Biochemist: The target is a glycosyl transferase from Devosia: MPLPIFYINLASRPDRRDHVERQLDALGLAGTRIEAVTAADCAGIPGSPLNPGELACSRSHQKIWQLMIEQDIAAALILEDDVLLSEQLPAVLDDPNLLAGVDAIQMETRQTSAMVGRLVPSTAVGIGRGRLMSSSMGAAAYVMTKAFAKRLVVHPRADMLSPDMLLFGRPGSLFYQASIFQSVPALAIQLDQTSDGRRGPGRSDLDEHRALFASPETSRREPRWRRASRHWAHHLRLIATFAASGELWGARQYRLPLADDLQRLL

The starting binder is a nanobody, numbered sequentially along its chain: QVQLVESGGGLVQPGGSLRLSCAASRSDLRFKLAGWYRQAPGKERESVASHLGDGTTGYADSVKGRFTISRDNAKNTVYLQMNSLKPEDTAVYYCTTFTIRSGKDSWGQGTQVTVSS

Folding the sequences together gives this model.
Amino acid sequence: MPLPIFYINLASRPDRRDHVERQLDALGLAGTRIEAVTAADCAGIPGSPLNPGELACSRSHQKIWQLMIEQDIAAALILEDDVLLSEQLPAVLDDPNLLAGVDAIQMETRQTSAMVGRLVPSTAVGIGRGRLMSSSMGAAAYVMTKAFAKRLVVHPRADMLSPDMLLFGRPGSLFYQASIFQSVPALAIQLDQTSDGRRGPGRSDLDEHRALFASPETSRREPRWRRASRHWAHHLRLIATFAASGELWGARQYRLPLADDLQRLL
Amino acid sequence: QVQLVESGGGLVQPGGSLRLSCAASRSDLRFKLAGWYRQAPGKERESVASHLGDGTTGYADSVKGRFTISRDNAKNTVYLQMNSLKPEDTAVYYCTTFTIRSGKDSWGQGTQVTVSS
């Protein structure tokens, strides 16, 4: 059975709907549109440090996680509507071992570095994945299981962190607690990361909201010893979590590469 | 629109217990995410516990092992059993549910819990 594909789209953005639908059609894939939660829907919700646009993004992902649970969908690929997908994606999705031992797979990169464990090759040539061991931000393309979705919808910080911080960032800390993998190379990138995409449908309403509330880490100066303590705690937890299983063997720091076809579009 | 009514709050000494109830009307909670938030004076509202219709639960670290969320579908009611209460647990406790179709929360009016010697 083909892996279900969901994409998040605002009704006010038919240009982004057209963008993602054309890509999926060209790849021979079919996606189900999920109407995004709007910033207006989230206005006045108390108790979150997220601005209404960020909370709307979080709630849009939570909406899909709850849908997977309610409709008994064992796993899905989840997309935002401003993503650019590699032509190699269908072959990766057809890998019969795609979900073996997996809670989630980060398919995207924001072209940053991350610590990734020993790569396990896909049946798709030149593609592998490894355990994510540090932040790999972005939530525009990922695979997730229903079992993991259940953990996320009850997570006490689900409304406190953006989806990428929760899923793939150190603030969420889920890569210590769950089998979260990073695709290497990445098979997706947001349009705002490409020069052509910044001038068209790649503009993100969330980016505008983030600019208005930029620098949450600069809202309070933190002493050096507290930052150093978190750095050492991260290293100790990394060792404690992964050393006994042998997952640190072959782990390396990557400047996360893109699939060749996506790299050419930068 | 779901109506949520919290009850069971009150004054209790440290180490004591309380059981909060959240009764829902006008909608069936059976398949919905339901939860408890709390807000102490001068602090932001925070998630305490969540319950998904299949029995899956999540807890804030500050309450793990002390608080238990549960659900009675026949009574359309969600409970929060609070044991080993500390002064830090003093807050107004709110019941909430997330509605997938609208993307909006429903909230009760809150019930006060005060832990004081």

Structural biologist: All structures and binding outcomes here are computed predictions, and none has been measured.

Biochemist: The first mutant carries G103S and D105S, both in CDR3. How does it compare with the start?

Structural biologist: It scores above the start and becomes the baseline. G103 only grazes target V37 and R59, whereas S103 rests against V37 and hydrogen-bonds to target K63. D105 forms a salt bridge with R59 but also lies near the like-charged target D159. S105 holds R59 through a hydrogen bond, presumably without that repulsion. Elsewhere, binder W107 settles against target I45 and P46, while binder Y37 loses its hydrogen bond to D159 and binder I100 leaves target E70. Neither replacement can be credited alone.

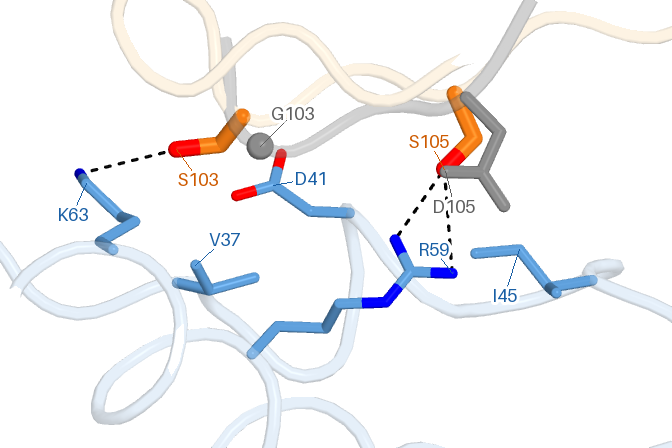
G103S and D105S near target V37, R59 and K63, with old side chains in gray, new ones in orange and target residues in blue. In every panel, a dashed line is a polar contact in that particular model; a bond that most other predictions lack is treated as absent in the text.

Biochemist: What about L33N in CDR1 together with T56I in CDR2?

Structural biologist: The pair is strongly disfavored by the calculation. In the baseline, L33 lightly brushes target Q66, V153 and V154, and T56 lies against target K150 and V154. The mutant cannot be placed reliably, so there are no new contacts to read, and this result alone cannot separate the two replacements.

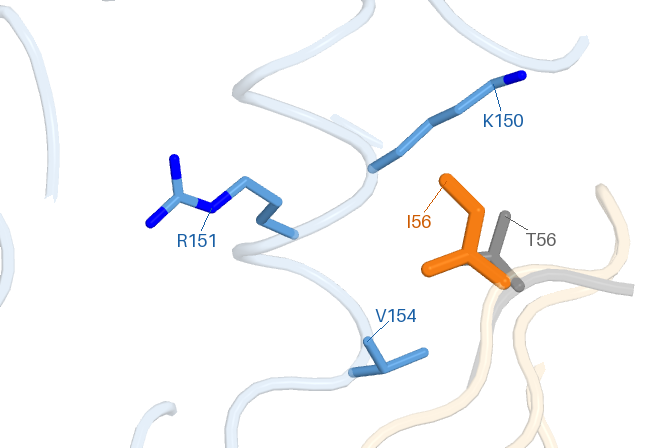
T56I near target K150, R151 and V154, with the mutant laid onto the baseline pose.

Biochemist: And L33W on its own?

Structural biologist: That is expected to hurt. Where leucine makes glancing contacts, tryptophan hydrogen-bonds to the backbone of target V153. Binder S50 gains a hydrogen bond to the backbone of target V154, and binder Y37 regains its bond to target D159. These additions don't explain the decline, but they show that extra hydrogen bonds need not improve a design.

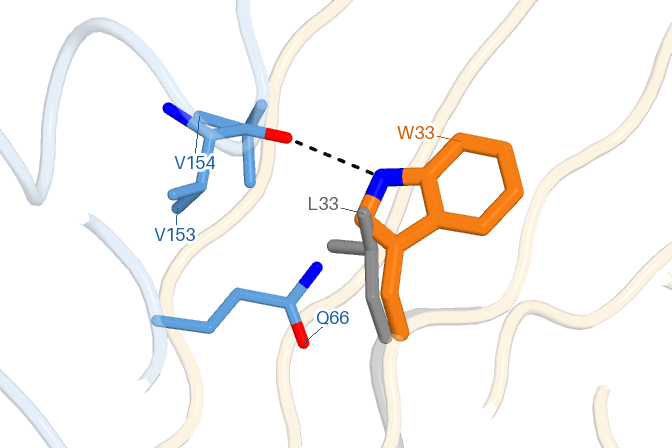
L33W with target Q66, V153 and V154.

Biochemist: How do S50I and Y59F fare together in CDR2?

Structural biologist: They score far below the baseline. Isoleucine sits against target V154 just as serine does, and phenylalanine, like tyrosine, only skims target P156. The contacts therefore offer no explanation. Both replacements remove a hydroxyl and one adds bulk, but which change matters is unresolved.

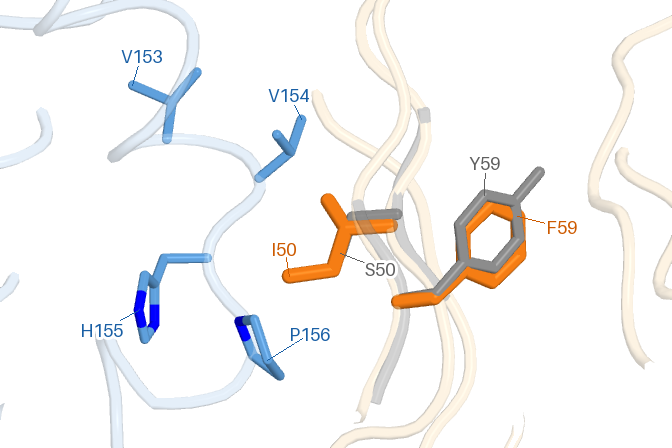
S50I and Y59F with target V153, V154, H155 and P156.

Biochemist: Back in CDR3, what does F98D do?

Structural biologist: It is computed to be highly unfavorable. The F98 ring lies against target R59 and K63, whose long side chains offer nonpolar surface as well as charge. Aspartate forms a salt bridge with R59 but gives up that packing. I infer that covering these side chains is worth more here than pairing with a charge.

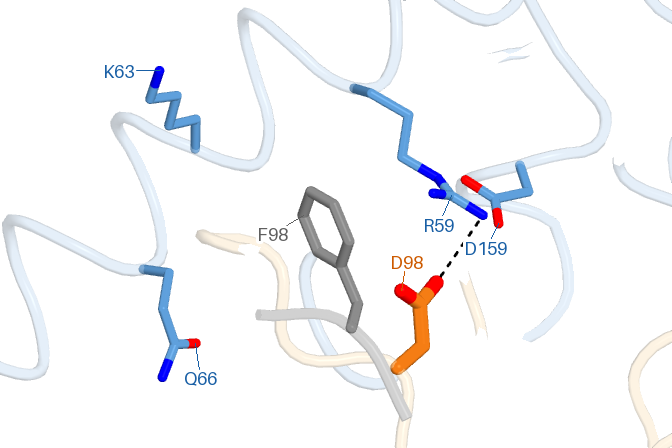
F98D with target R59, K63, Q66 and D159.

Biochemist: And F98V at the same position?

Structural biologist: This one also scores far below the baseline. The ring's contacts with target R59 and K63 give way to a complex too uncertain to interpret. Valine is hydrophobic but short, so both replacements suggest that the position needs the reach and flat face of a ring.

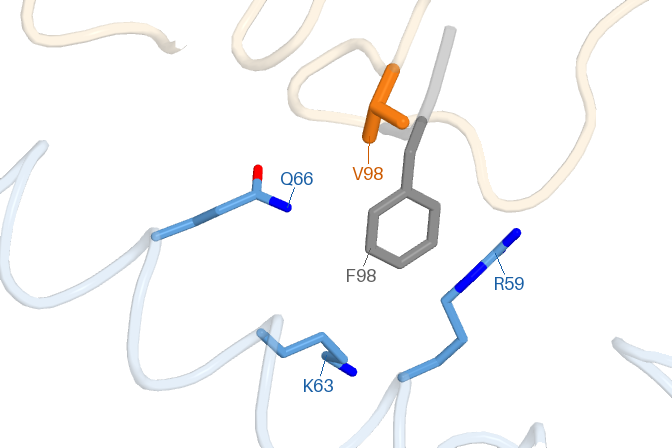
F98V near target R59, K63 and Q66, with the mutant laid onto the baseline pose.

Biochemist: What happens with K104Y, further along CDR3?

Structural biologist: The calculation disfavors it. Lysine and tyrosine both make only marginal contact with target D41, and binder F98 picks up target Q66. Losing a positive charge near that aspartate may cost something, though no salt bridge is modelled there.

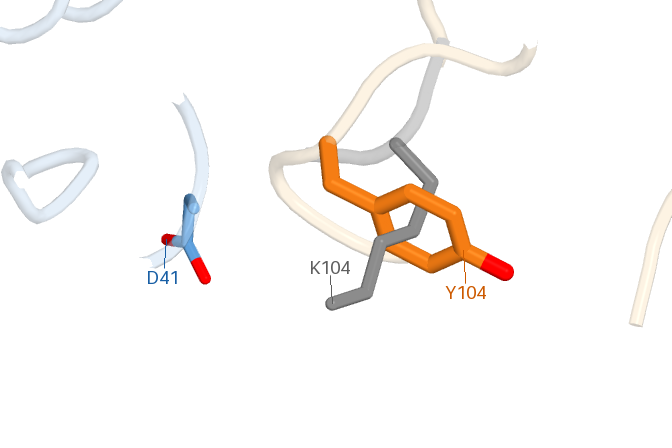
K104Y beside target D41.

Biochemist: How about Y59W alone, in the binder's CDR2?

Structural biologist: It scores below the baseline. Tyrosine skims target P156, and the larger tryptophan merely skims both P156 and V154. Binder F98 again reaches target Q66. The extra ring surface finds no snug fit, though the contacts don't say why the result is a loss.

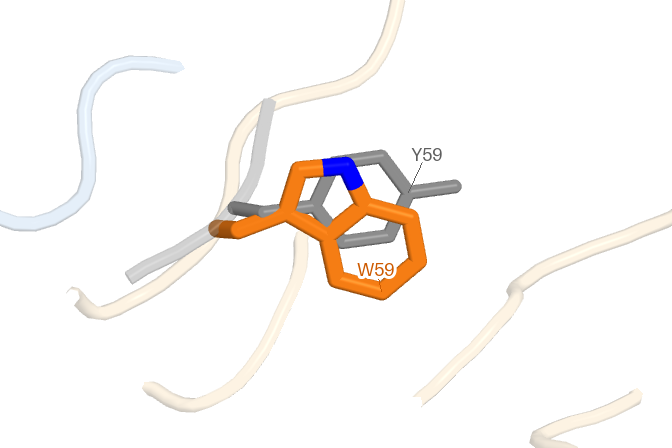
Y59W, with no target residue close enough to be drawn.

Biochemist: What comes of pairing L52S with G53S in CDR2?

Structural biologist: The mutant scores about level with the baseline, which stays as it is. L52 nestles against target I69 and V153, while S52 just brushes V153 and V154. G53 has no consistent partner, and S53 grazes target E70. Meanwhile binder D54 moves against I69 and binder Y37 against target G47, perhaps making up for the lost leucine packing.

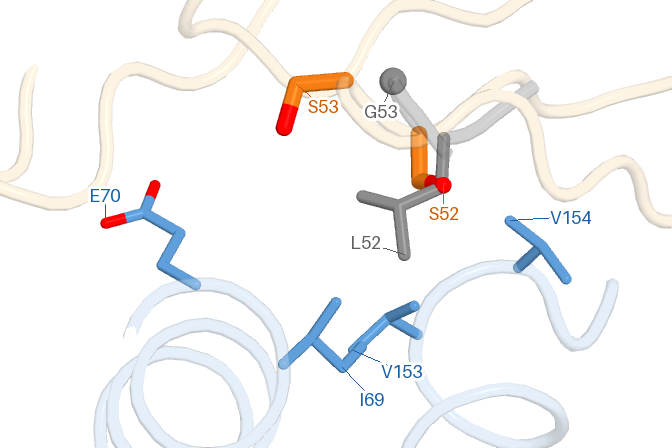
L52S and G53S with target I69, E70, V153 and V154.

Biochemist: And S103R in CDR3?

Structural biologist: It is expected to hurt a great deal. Serine fits against target V37 and hydrogen-bonds to target K63, whereas the arginine mutant has no dependable binding geometry. A long, positive side chain plausibly crowds this spot and is repelled by target K63 and R59.

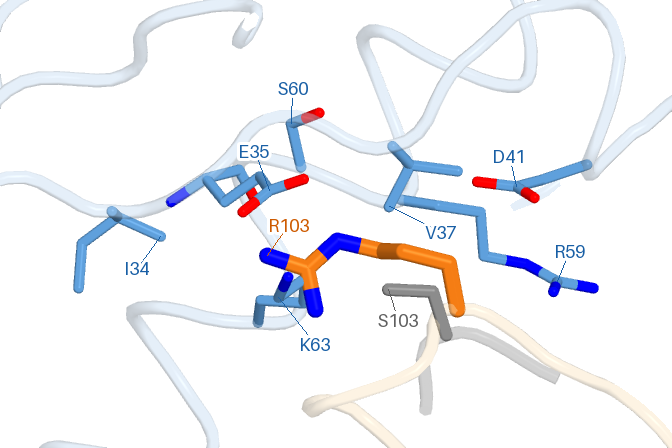
S103R near target V37, D41, R59 and K63, with the mutant laid onto the baseline pose.

Biochemist: What does the calculation make of S105G?

Structural biologist: It finds the replacement unfavorable. The serine's hydrogen bond to target R59 disappears, and glycine keeps no lasting contact. Binder E44 now meets target P49 and binder K104 leans on target D41, but these apparently fail to compensate. This suggests that the hydroxyl is useful, although glycine may also loosen the loop.

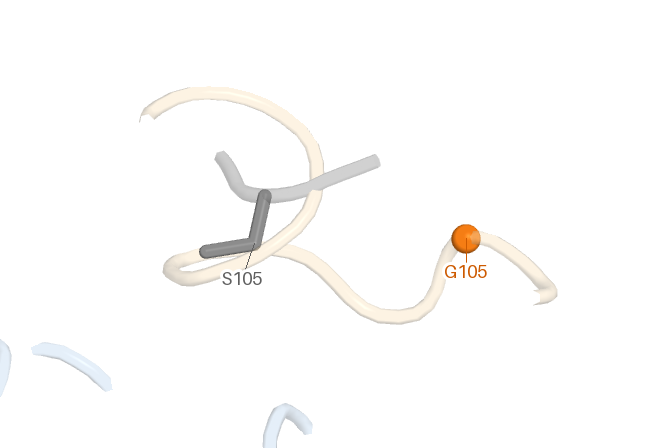
S105G with the baseline binder laid onto the new pose, and no target residue close enough to be drawn.

Biochemist: How does L52D do in combination with S105T?

Structural biologist: That mutant scores far below the baseline. L52 has hydrophobic contacts with target I69 and V153, and S105 bonds to target R59, but after the replacements the binder's placement is uncertain. A charge beside that nonpolar patch could be costly, though the pair doesn't isolate it.

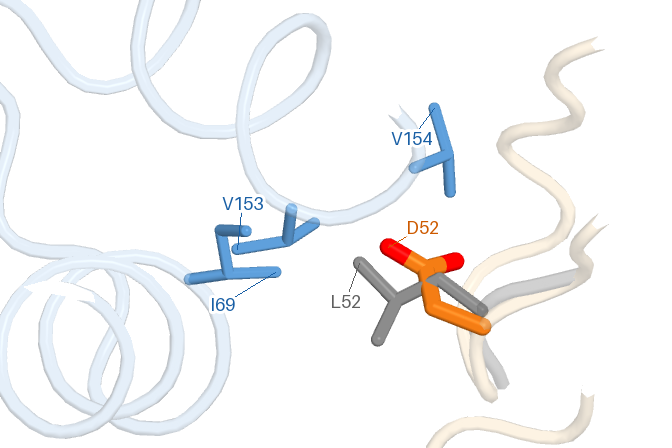
L52D near target I69, V153 and V154, with the mutant laid onto the baseline pose.

Biochemist: What about T56I by itself?

Structural biologist: It is favored by the calculation, and is carried into the baseline. Isoleucine lies against target K150 and V154 as threonine does, probably suiting the valine and the lysine's hydrocarbon stem better. The gain comes even though binder D54 loses its salt bridge with K150. It also points to L33N, alone or in combination, as the problem in the earlier pair.

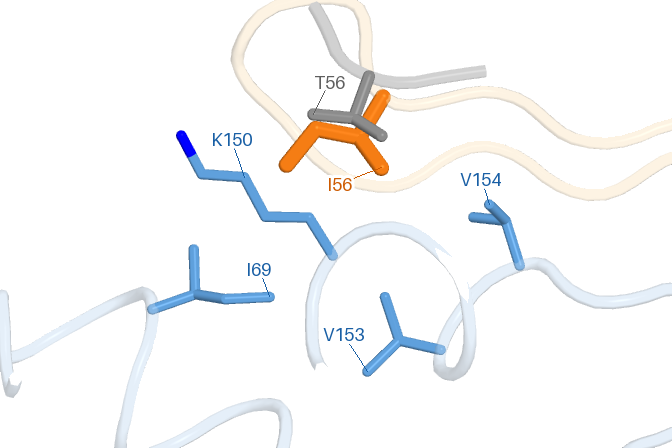
T56I with target I69, K150, V153 and V154.

Biochemist: And S105T on that baseline?

Structural biologist: It is computed to be favorable and is kept too. Serine here touches target I45 and hydrogen-bonds to target R59, and threonine does both. Its added methyl may fit I45 more closely or steady the loop. L52D thus looks the likelier cause of that earlier pair's decline, although the backgrounds differ at binder position 56.

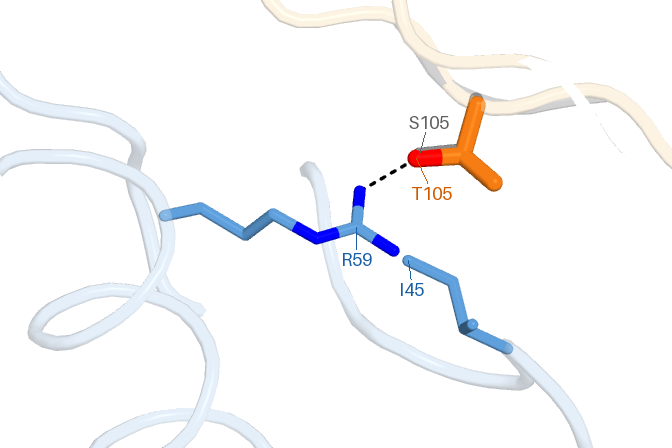
S105T with target I45 and R59.

Biochemist: Which design comes out best overall?

Structural biologist: The one carrying T56I, G103S and D105T relative to the start. It scores far above the starting nanobody, and its interface is predicted with confidence.

Its sequence is: QVQLVESGGGLVQPGGSLRLSCAASRSDLRFKLAGWYRQAPGKERESVASHLGDGITGYADSVKGRFTISRDNAKNTVYLQMNSLKPEDTAVYYCTTFTIRSSKTSWGQGTQVTVSS

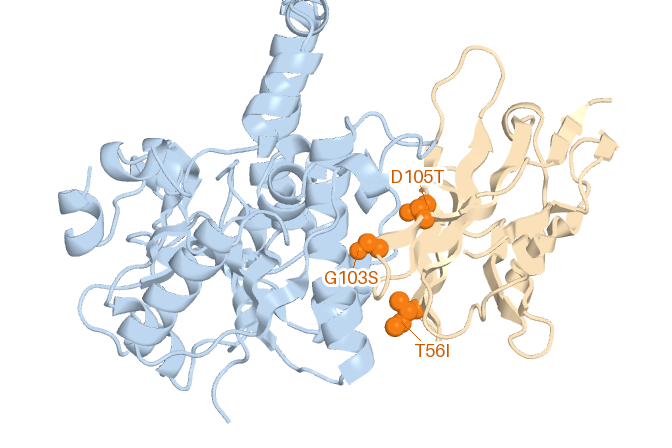
The whole final complex, with the target pale blue, the binder pale orange and side chains that differ from the start as orange spheres.

Biochemist: So what does this target want from a binder?

Structural biologist: In CDR3, the predictions favor an aromatic ring at 98 across target R59 and K63, with I100 against target K63 and Q66. Beside them they favor small, neutral hydroxyl residues: serine at 103 for target V37 and K63, and threonine at 105 for target I45 and R59.

In CDR2, they favor isoleucine at 56 against target I69, K150 and V154. Binder L52 and S50 add packing nearby, though serine at 52 is tolerated alongside G53S. From the framework, binder Y37, R45 and W107 cover the target loop from G44 to G47, and binder S47 meets target P156.

The predictions argue against a short side chain at 98, arginine at 103, glycine at 105, tyrosine at 104 and tryptophan at 33 or 59. They also disfavor S50I with Y59F, and probably asparagine at 33 and aspartate at 52. Overall, close packing and well-placed hydroxyls are expected to serve better here than added bulk or salt bridges.